A phenylalanine on one of the target's strands sits among the hydrophobic side chains of the binding site, with a glutamine and a glutamate offering polar partners nearby. The target is a fertility inhibition FinO-like protein from Acaryochloris, possibly just one domain of it, and the binder is a nanobody. All structures and outcomes here are computed, so real binding may differ.

Target sequence: MATAANIQITCKISEIPKSKIVNGLVEFYLTENNQAVIVRVKPKQFKKLTDHQFEYWAASIVGKLGPVNARGFELLNPGIQVYPRKPKAGEAPNPSSNQTNPPSTGKKNLTEGVHFG

Starting nanobody: QVQLQESGGGLVQAGDSLRLSCAASGRTDSIVWMGWFRQAPGKEREFVAGIYWVSGSTHYADFVKGRFTISRDNVKNTVYLQMNSLKPEDTAVYYCAAAAAKASGSISSVQLYWGQGTQVTVSS

Backbone model:
Amino acid sequence: MATAANIQITCKISEIPKSKIVNGLVEFYLTENNQAVIVRVKPKQFKKLTDHQFEYWAASIVGKLGPVNARGFELLNPGIQVYPRKPKAGEAPNPSSNQTNPPSTGKKNLTEGVHFG
Amino acid sequence: QVQLQESGGGLVQAGDSLRLSCAASGRTDSIVWMGWFRQAPGKEREFVAGIYWVSGSTHYADFVKGRFTISRDNVKNTVYLQMNSLKPEDTAVYYCAAAAAKASGSISSVQLYWGQGTQVTVSS
């Protein structure tokens, strides 16, 4: 039986994505150029994005090409890895080091629905 | 960029067979997956069948139930959809899709491309 999983897809992010819980999994979408990559991971995997100590970081989300639909595709068996990176000139740390008030300033609104444990 | 051209649609009677083709051109060496979707008027576009380019592995929507077969010609960068035992409910515009590897710097390493569609009409 041929595997559906021979095509590895890598997604790269440097912001914590907005997400929701669906059937016990953290679900989020990475959208670019009218294409959505659907990622569904266990909460422990998602916590890798919030529980690291890097001031300047990026994350790779790696899975195999899964179900394709009109909006894009889902990753099969996605895994998340966070790593440090060199800052660009003038770049603020991610997440932003500035303060946010309820009226909010430049802080990213990436994970409001995704605080677990 | 990848360009997709479907062909082979038409009007047939229930129970008939029809074979769709989709030829890919452009940066075809970047293709990692090709497949078919369909859309009836007033309905959402739905997945029909797909093939992973490297492994040759195929997969199908549940409603296909063995009636349709996806295949490819490695040399021509072409995928086919053999549709047997057609039913009136198979009437739709059929779209070819390809997933292609993107250059570094993109959020995703893969981009989807779509053809223009080919009409399949199955009369009773």
């Amino acid at each position: 039986m041929a595997t559906a999983a021979n095509i590895q897809i890598t997604c790269k992010i440097s912001e914590i994505p907005k997400s929701k819980i669906v059937n016990g999994l953290v679900e989020f979408y990475l959208t670019e150029n009218n294409q959505a990559v659907i990622v569904r991971v266990k909460p422990k995997q998602f916590k890798k994005l919030t529980d690291h100590q890097f001031e300047y970081w990026a994350a790779s989300i790696v899975g195999k090409l899964g179900p394709v639909n009109a909006r894009g595709f889902e990753l099969l068996n996605p895994g998340i890895q966070v790593y440090p990176r060199k800052p660009k000139a003038g770049e603020a740390p991610n997440p932003s080091s500035n303060q946010t008030n309820p009226p909010s300033t430049g802080k990213k609104n990436l994970t409001e629905g995704v605080h677990f444990g | 960029q990848v360009q997709l051209q479907e062909s082979g649609g038409g009007l047939v009677q229930a129970g008939d067979s029809l074979r769709l083709s989709c030829a890919a051109s452009g940066r075809t060496d970047s293709i990692v997956w090709m497949g078919w979707f369909r859309q009836a008027p007033g309905k959402e576009r739905e997945f029909v069948a797909g093939i992973y380019w490297v492994s040759g592995s195929t997969h199908y929507a549940d409603f296909v139930k063995g009636r349709f077969t996806i295949s490819r010609d490695n040399v021509k960068n072409t995928v086919y959809l053999q549709m047997n035992s057609l039913k009136p409910e198979d009437t739709a515009v059929y779209y070819c899709a390809a997933a292609a590897a993107k250059a570094s710097g993109s959020i995703s390493s893969v981009q989807l491309y779509w053809g223009q569609g080919t009409q399949v009409t199955v009369s009773s």

Residues are numbered sequentially along each chain, not by an antibody scheme. The phenylalanine is target F73. Mutations are always in the binder, and each candidate is built from and compared with the best design so far.

## Candidate 1: L112T

What happens when L112, in the binder's CDR3 loop, becomes threonine?

Prediction: The mutation is predicted to be severely damaging. L112 rests against target V68 and F73 while its backbone hydrogen-bonds to target Q35. With threonine, no reliable bound arrangement emerges. A shorter, more polar side chain probably covers this hydrophobic patch poorly.

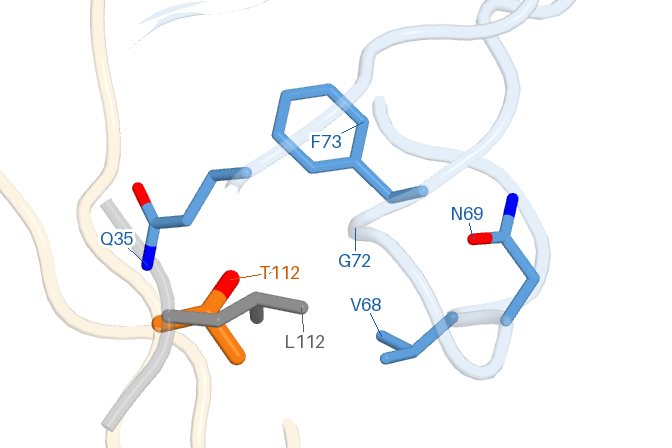
L112T near target Q35, V68 and F73, with the old side chain gray, the new one orange and target residues blue. These views use one predicted model apiece and draw its polar contacts as dashes; the discussion ignores those that don't recur across predictions.

## Candidate 2: V110A

How does the design respond to alanine in place of V110, also in CDR3?

Prediction: The calculation strongly disfavors it. V110 touches target I9 and makes a backbone hydrogen bond to target Q35, but the alanine variant cannot be placed with confidence. In this starting context, the valine's extra carbons may supply packing that nothing else provides.

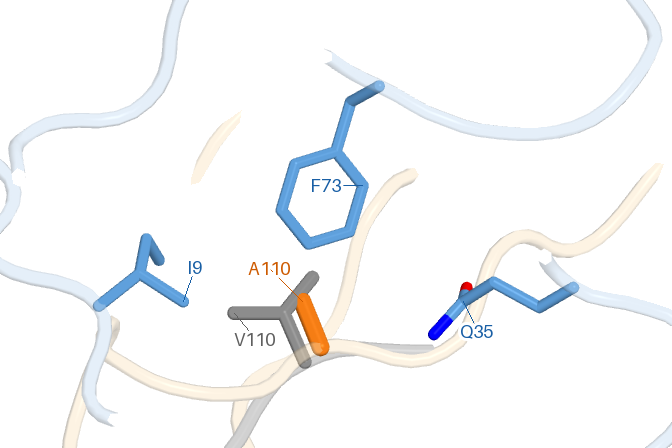
V110A laid onto the earlier design's pose, beside target I9, Q35 and F73.

## Candidate 3: S57A

Does removing the hydroxyl of S57, in CDR2, matter?

Prediction: The change is predicted to be tolerated, with no clear gain. Neither serine nor alanine keeps a consistent contact with the target, so there seems to be little to lose. The starting design stays.

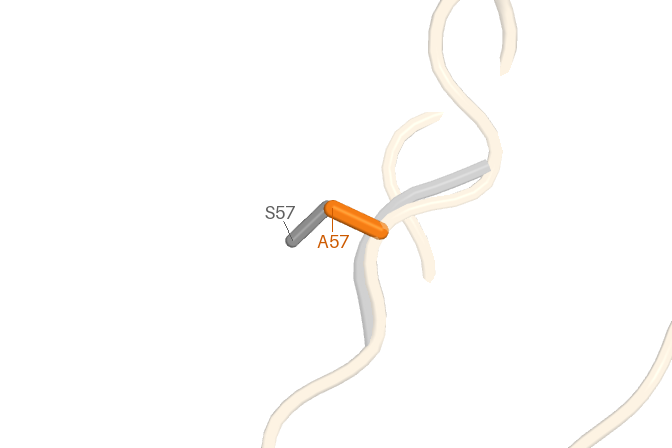
S57A, with the old binder laid onto the new pose and no target residue close enough to draw.

## Candidate 4: L112F

What does an aromatic ring do at binder position 112?

Prediction: Predicted affinity falls sharply. The leucine's fit against target V68 and F73 gives way to an uncertain binding mode. Phenylalanine is hydrophobic too, so this result and the threonine one together suggest that size and shape matter here.

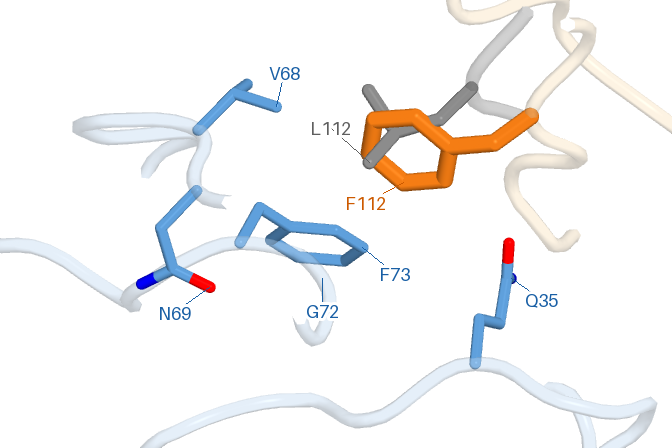
L112F beside target Q35, V68 and F73.

## Candidate 5: S57I

How does a larger, hydrophobic side chain fare at position 57 of CDR2?

Prediction: The score is about level. Isoleucine grazes target A4, which serine does not reach, but so light a touch apparently adds little. The mutation is not kept.

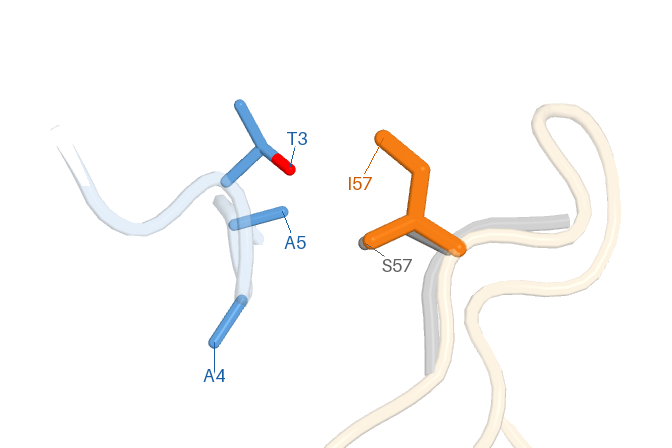
S57I near target T3, A4 and A5, with the old binder laid onto the new pose.

## Candidate 6: V110W

What follows when tryptophan replaces V110 in CDR3?

Prediction: This candidate is predicted to bind far more weakly. Where valine sits against target I9 with its backbone bonded to target Q35, tryptophan yields no dependable complex. Its double ring is probably too large for the space.

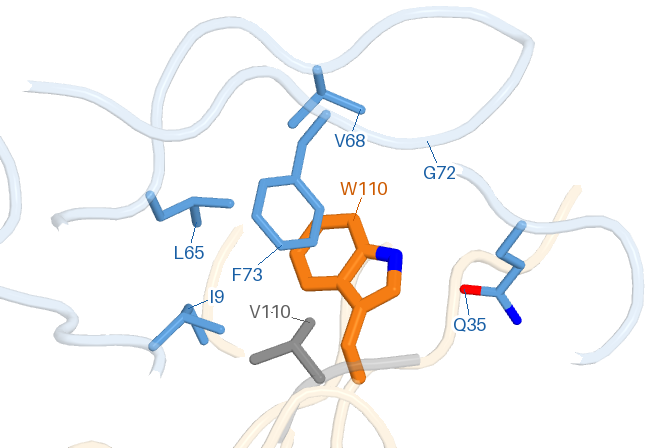
V110W among target I9, Q35, L65 and F73.

## Candidate 7: L112H

How does histidine compare with leucine at binder position 112?

Prediction: It is far inferior by the score. The model again finds no convincing placement, and a polar ring seems a poor match for target V68 and F73. The starting design remains the best so far.

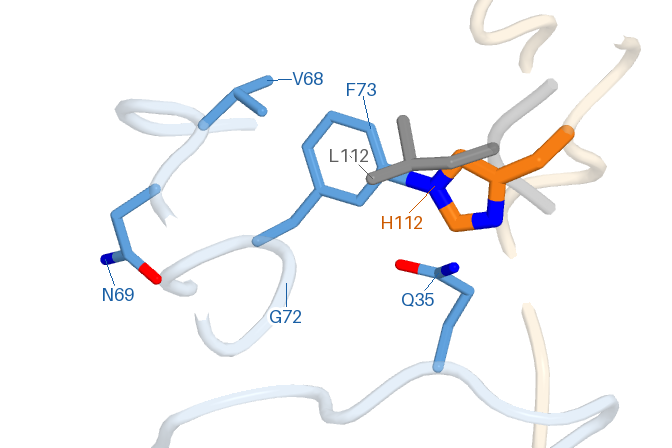
L112H beside target Q35, V68 and F73.

## Candidate 8: I107R

What is the effect of exchanging I107 in CDR3 for a positively charged arginine?

Prediction: The mutation is predicted to be advantageous and is carried forward. I107 lies against target L30 and E32, pairs backbone to backbone with target K12, and bonds through its backbone to E32. R107 instead forms a salt bridge with E32, hydrogen-bonds to the backbone of target T10, and lies along T10 and K12.

The pose also shifts. Binder S108 takes over the backbone pairing with T10 from S109, and framework residue F37 gains contact with target A70. Matching the glutamate's charge may help, but that effect cannot be separated from the rearrangement.

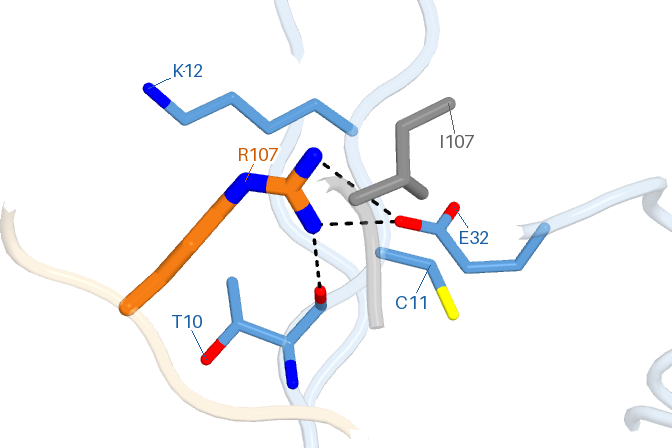
I107R near target T10, K12 and E32, with the old binder laid onto the new pose.

## Candidate 9: Y52R+A99L+V110A

What results from changing position 52 in CDR2 together with positions 99 and 110 in CDR3?

Prediction: The calculation favors the combination, which becomes the best design so far. Binder Y52 hydrogen-bonds to the backbone of target G66, whereas R52 bonds to the backbone of target L65 and also leans on that residue. A99 only brushes L65, while L99 reaches both L65 and target F73. A110 gives up the valine's contact with target I7 but keeps I9, F73 and the backbone bond to Q35.

The pose moves again: binder S109 resumes pairing with target T10 in place of S108, R107 pairs with the backbone of target K12, and Q111 loses a hydrogen bond to target Q35. V110A fares badly alone in the starting design, so context matters. Perhaps the larger L99 makes up for the smaller A110 around F73, but no single mutation can be credited.

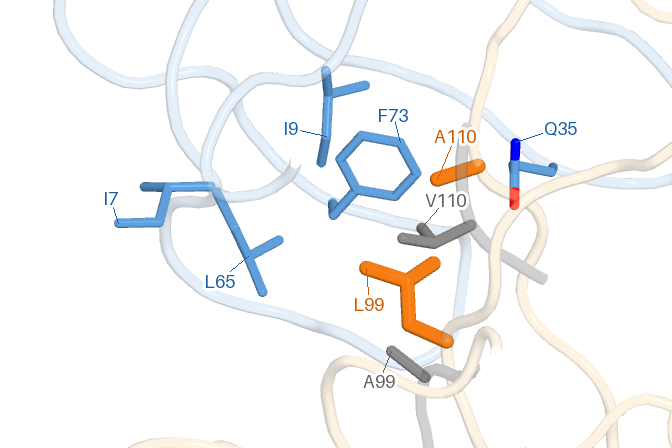
V110A and A99L among target I7, I9, Q35, L65 and F73.

## Candidate 10: V54M

Does the longer side chain of methionine make a difference at position 54 in CDR2?

Prediction: Predicted affinity is essentially unchanged. Valine has no lasting target contact, and methionine reaches A5 near the target's N-terminus. This peripheral contact seems to be worth little, and V54 stays.

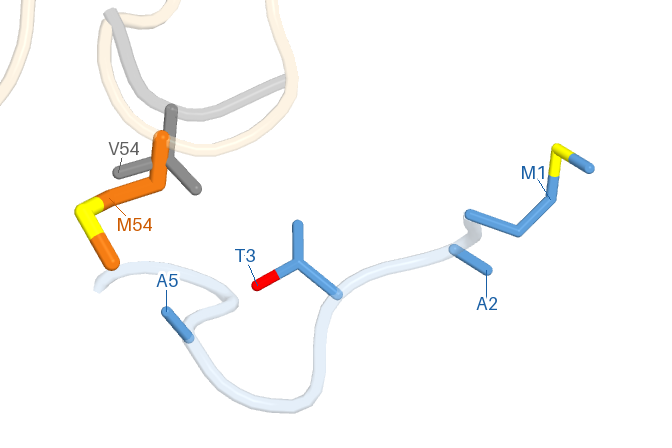
V54M near target M1, A2, T3 and A5.

## Candidate 11: S55T

What about adding a methyl group to the neighboring binder residue, S55?

Prediction: The calculation has no clear preference. Threonine just skims target A5, while serine makes no stable contact. As at positions 54 and 57, reaching toward the N-terminus brings no evident benefit, so the mutation is dropped.

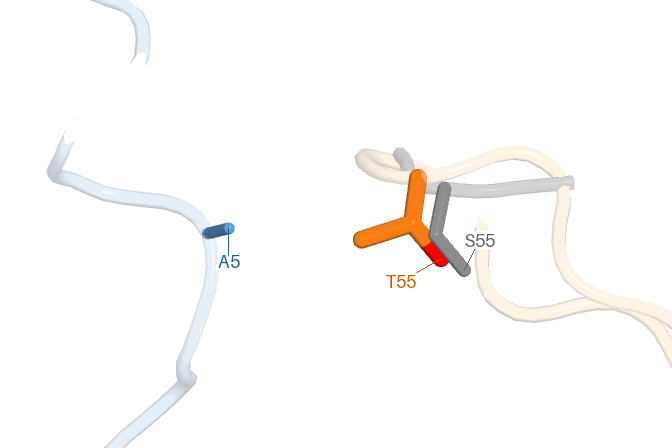
S55T beside target A5.

## Candidate 12: A110F

How does phenylalanine fare at binder position 110, now an alanine?

Prediction: Much weaker binding is predicted. F110 retains the contacts with target I9, F73 and Q35 and adds target V37, while binder V54 meets target A4. However, binder R52 stops packing against target L65, and Q111 loses its hydrogen bonds to target N33. The ring plausibly pushes its surroundings out of place, which agrees with the tryptophan result. A residue can gain contacts while the interface as a whole suffers.

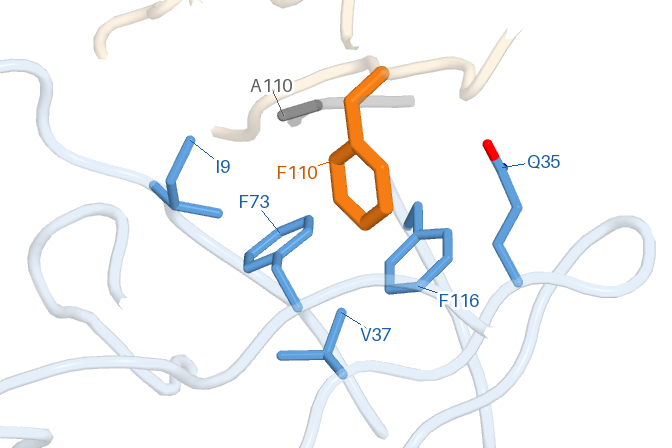
A110F among target I9, Q35, V37 and F73.

## Candidate 13: L99W

What happens if L99 in CDR3 grows into tryptophan?

Prediction: By the score, this variant is greatly inferior. Leucine fits against target L65 and F73, whereas tryptophan leaves the binder without a trustworthy pose. The space that accepts alanine or leucine probably cannot hold so large a ring.

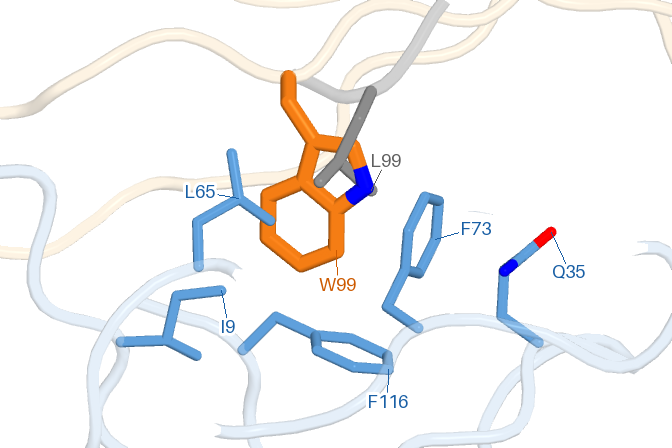
L99W near target I9, Q35, L65 and F73.

## Candidate 14: L99W+R107N+L112I

How does the same tryptophan do alongside asparagine at 107 and isoleucine at 112, all in CDR3?

Prediction: The set is heavily disfavored by the calculation. Beforehand, binder L99 contacts target L65 and F73, R107 bonds through its backbone to target K12 and E32, and L112 contacts target V68, G72 and Q35. Afterward, the complex is too uncertain to describe. L99W alone is enough for such a drop, so the result says little about the other two mutations.

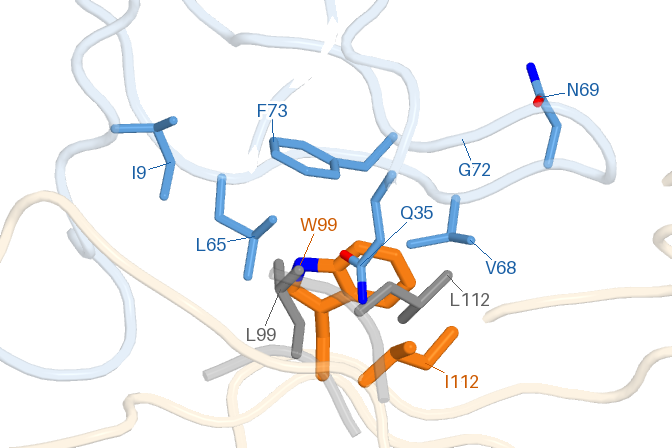
L99W and L112I near target L65, V68, G72 and F73.

## Candidate 15: A101L

What does leucine do in place of A101 in CDR3?

Prediction: Predicted affinity rises, and the mutation is kept. Alanine has no regular contact with the target, while leucine lightly touches target I7 and I9. Binder K102 also regains the salt bridge to target E32 seen in the starting design, although binder W33 loses contact with target L65. The leucine's own contacts are slight, so it may act partly by settling the loop.

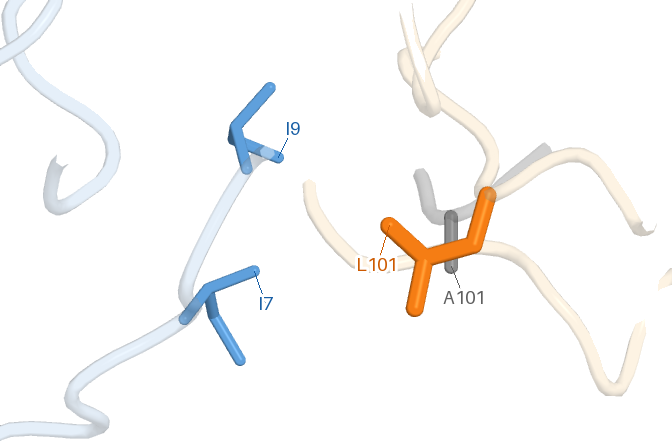
A101L beside target I7 and I9.

## Candidate 16: A103V+R107I+S109D

What comes of restoring isoleucine at 107 along with valine at 103 and aspartate at 109, all in CDR3?

Prediction: Together they are predicted to be tolerated, without improvement, and are not adopted. Binder position 103 stays clear of the target. I107 keeps the arginine's backbone bonds to target K12 and E32 and adds contact with target L30. D109 preserves the serine's hydrogen bonds to target T10 and gains packing against I9 and T10, but binder K102 loses its salt bridge to E32. Gains and losses may cancel, and arginine does not appear essential at 107.

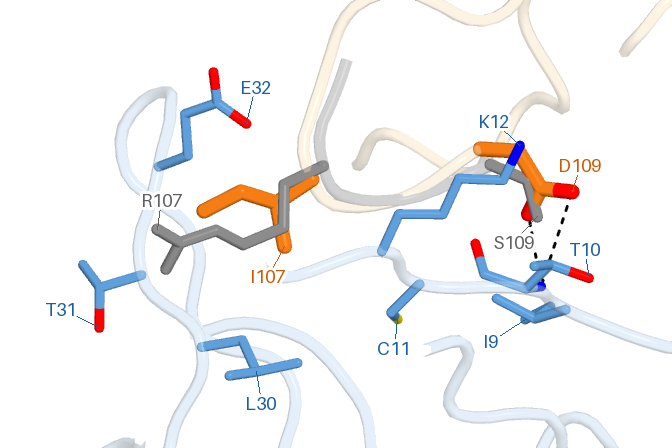
R107I and S109D near target T10, K12, L30 and E32.

## What this target wants from a binder

The best design overall is candidate 15, carrying Y52R+A99L+A101L+I107R+V110A. It is far superior to the start by the score, and its interface is predicted with confidence.

Final nanobody: QVQLQESGGGLVQAGDSLRLSCAASGRTDSIVWMGWFRQAPGKEREFVAGIRWVSGSTHYADFVKGRFTISRDNVKNTVYLQMNSLKPEDTAVYYCAALALKASGSRSSAQLYWGQGTQVTVSS

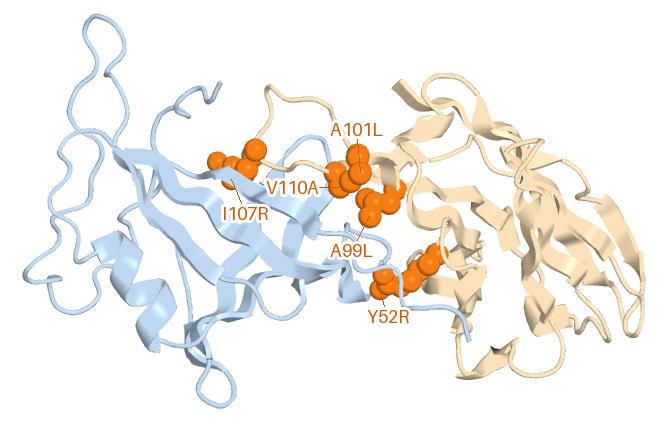
The whole final complex, with the target pale blue, the binder pale orange and side chains that differ from the start as orange spheres.

The predictions favor a CDR3 that runs along the target's strand, with binder positions 107 and 109 pairing with the backbones of target K12 and T10. Because these bonds use the main chain, side chains have some freedom: arginine or isoleucine at 107, and serine or aspartate at 109, appear in comparable designs. Polar support comes from binder K102 at target E32, Q111 at target N33 and Q35, and R52 at the backbone of target L65.

On the hydrophobic surface, the predictions favor aliphatic side chains of modest size: leucine at binder 99 against target L65 and F73, leucine at 101 near I7 and I9, and leucine at 112 against V68 and G72. Position 110 suits valine, or alanine in the company of R52, L99 and R107. Binder V32 adds packing on target I7, while W33, F37, R45 and W114 cover the target loop from V68 to A70.

The calculations argue against bulky rings at 99, 110 and 112, and against polar replacements for L112. Extra contacts from binder positions 54, 55 and 57 to the target's N-terminus bring no clear predicted gain.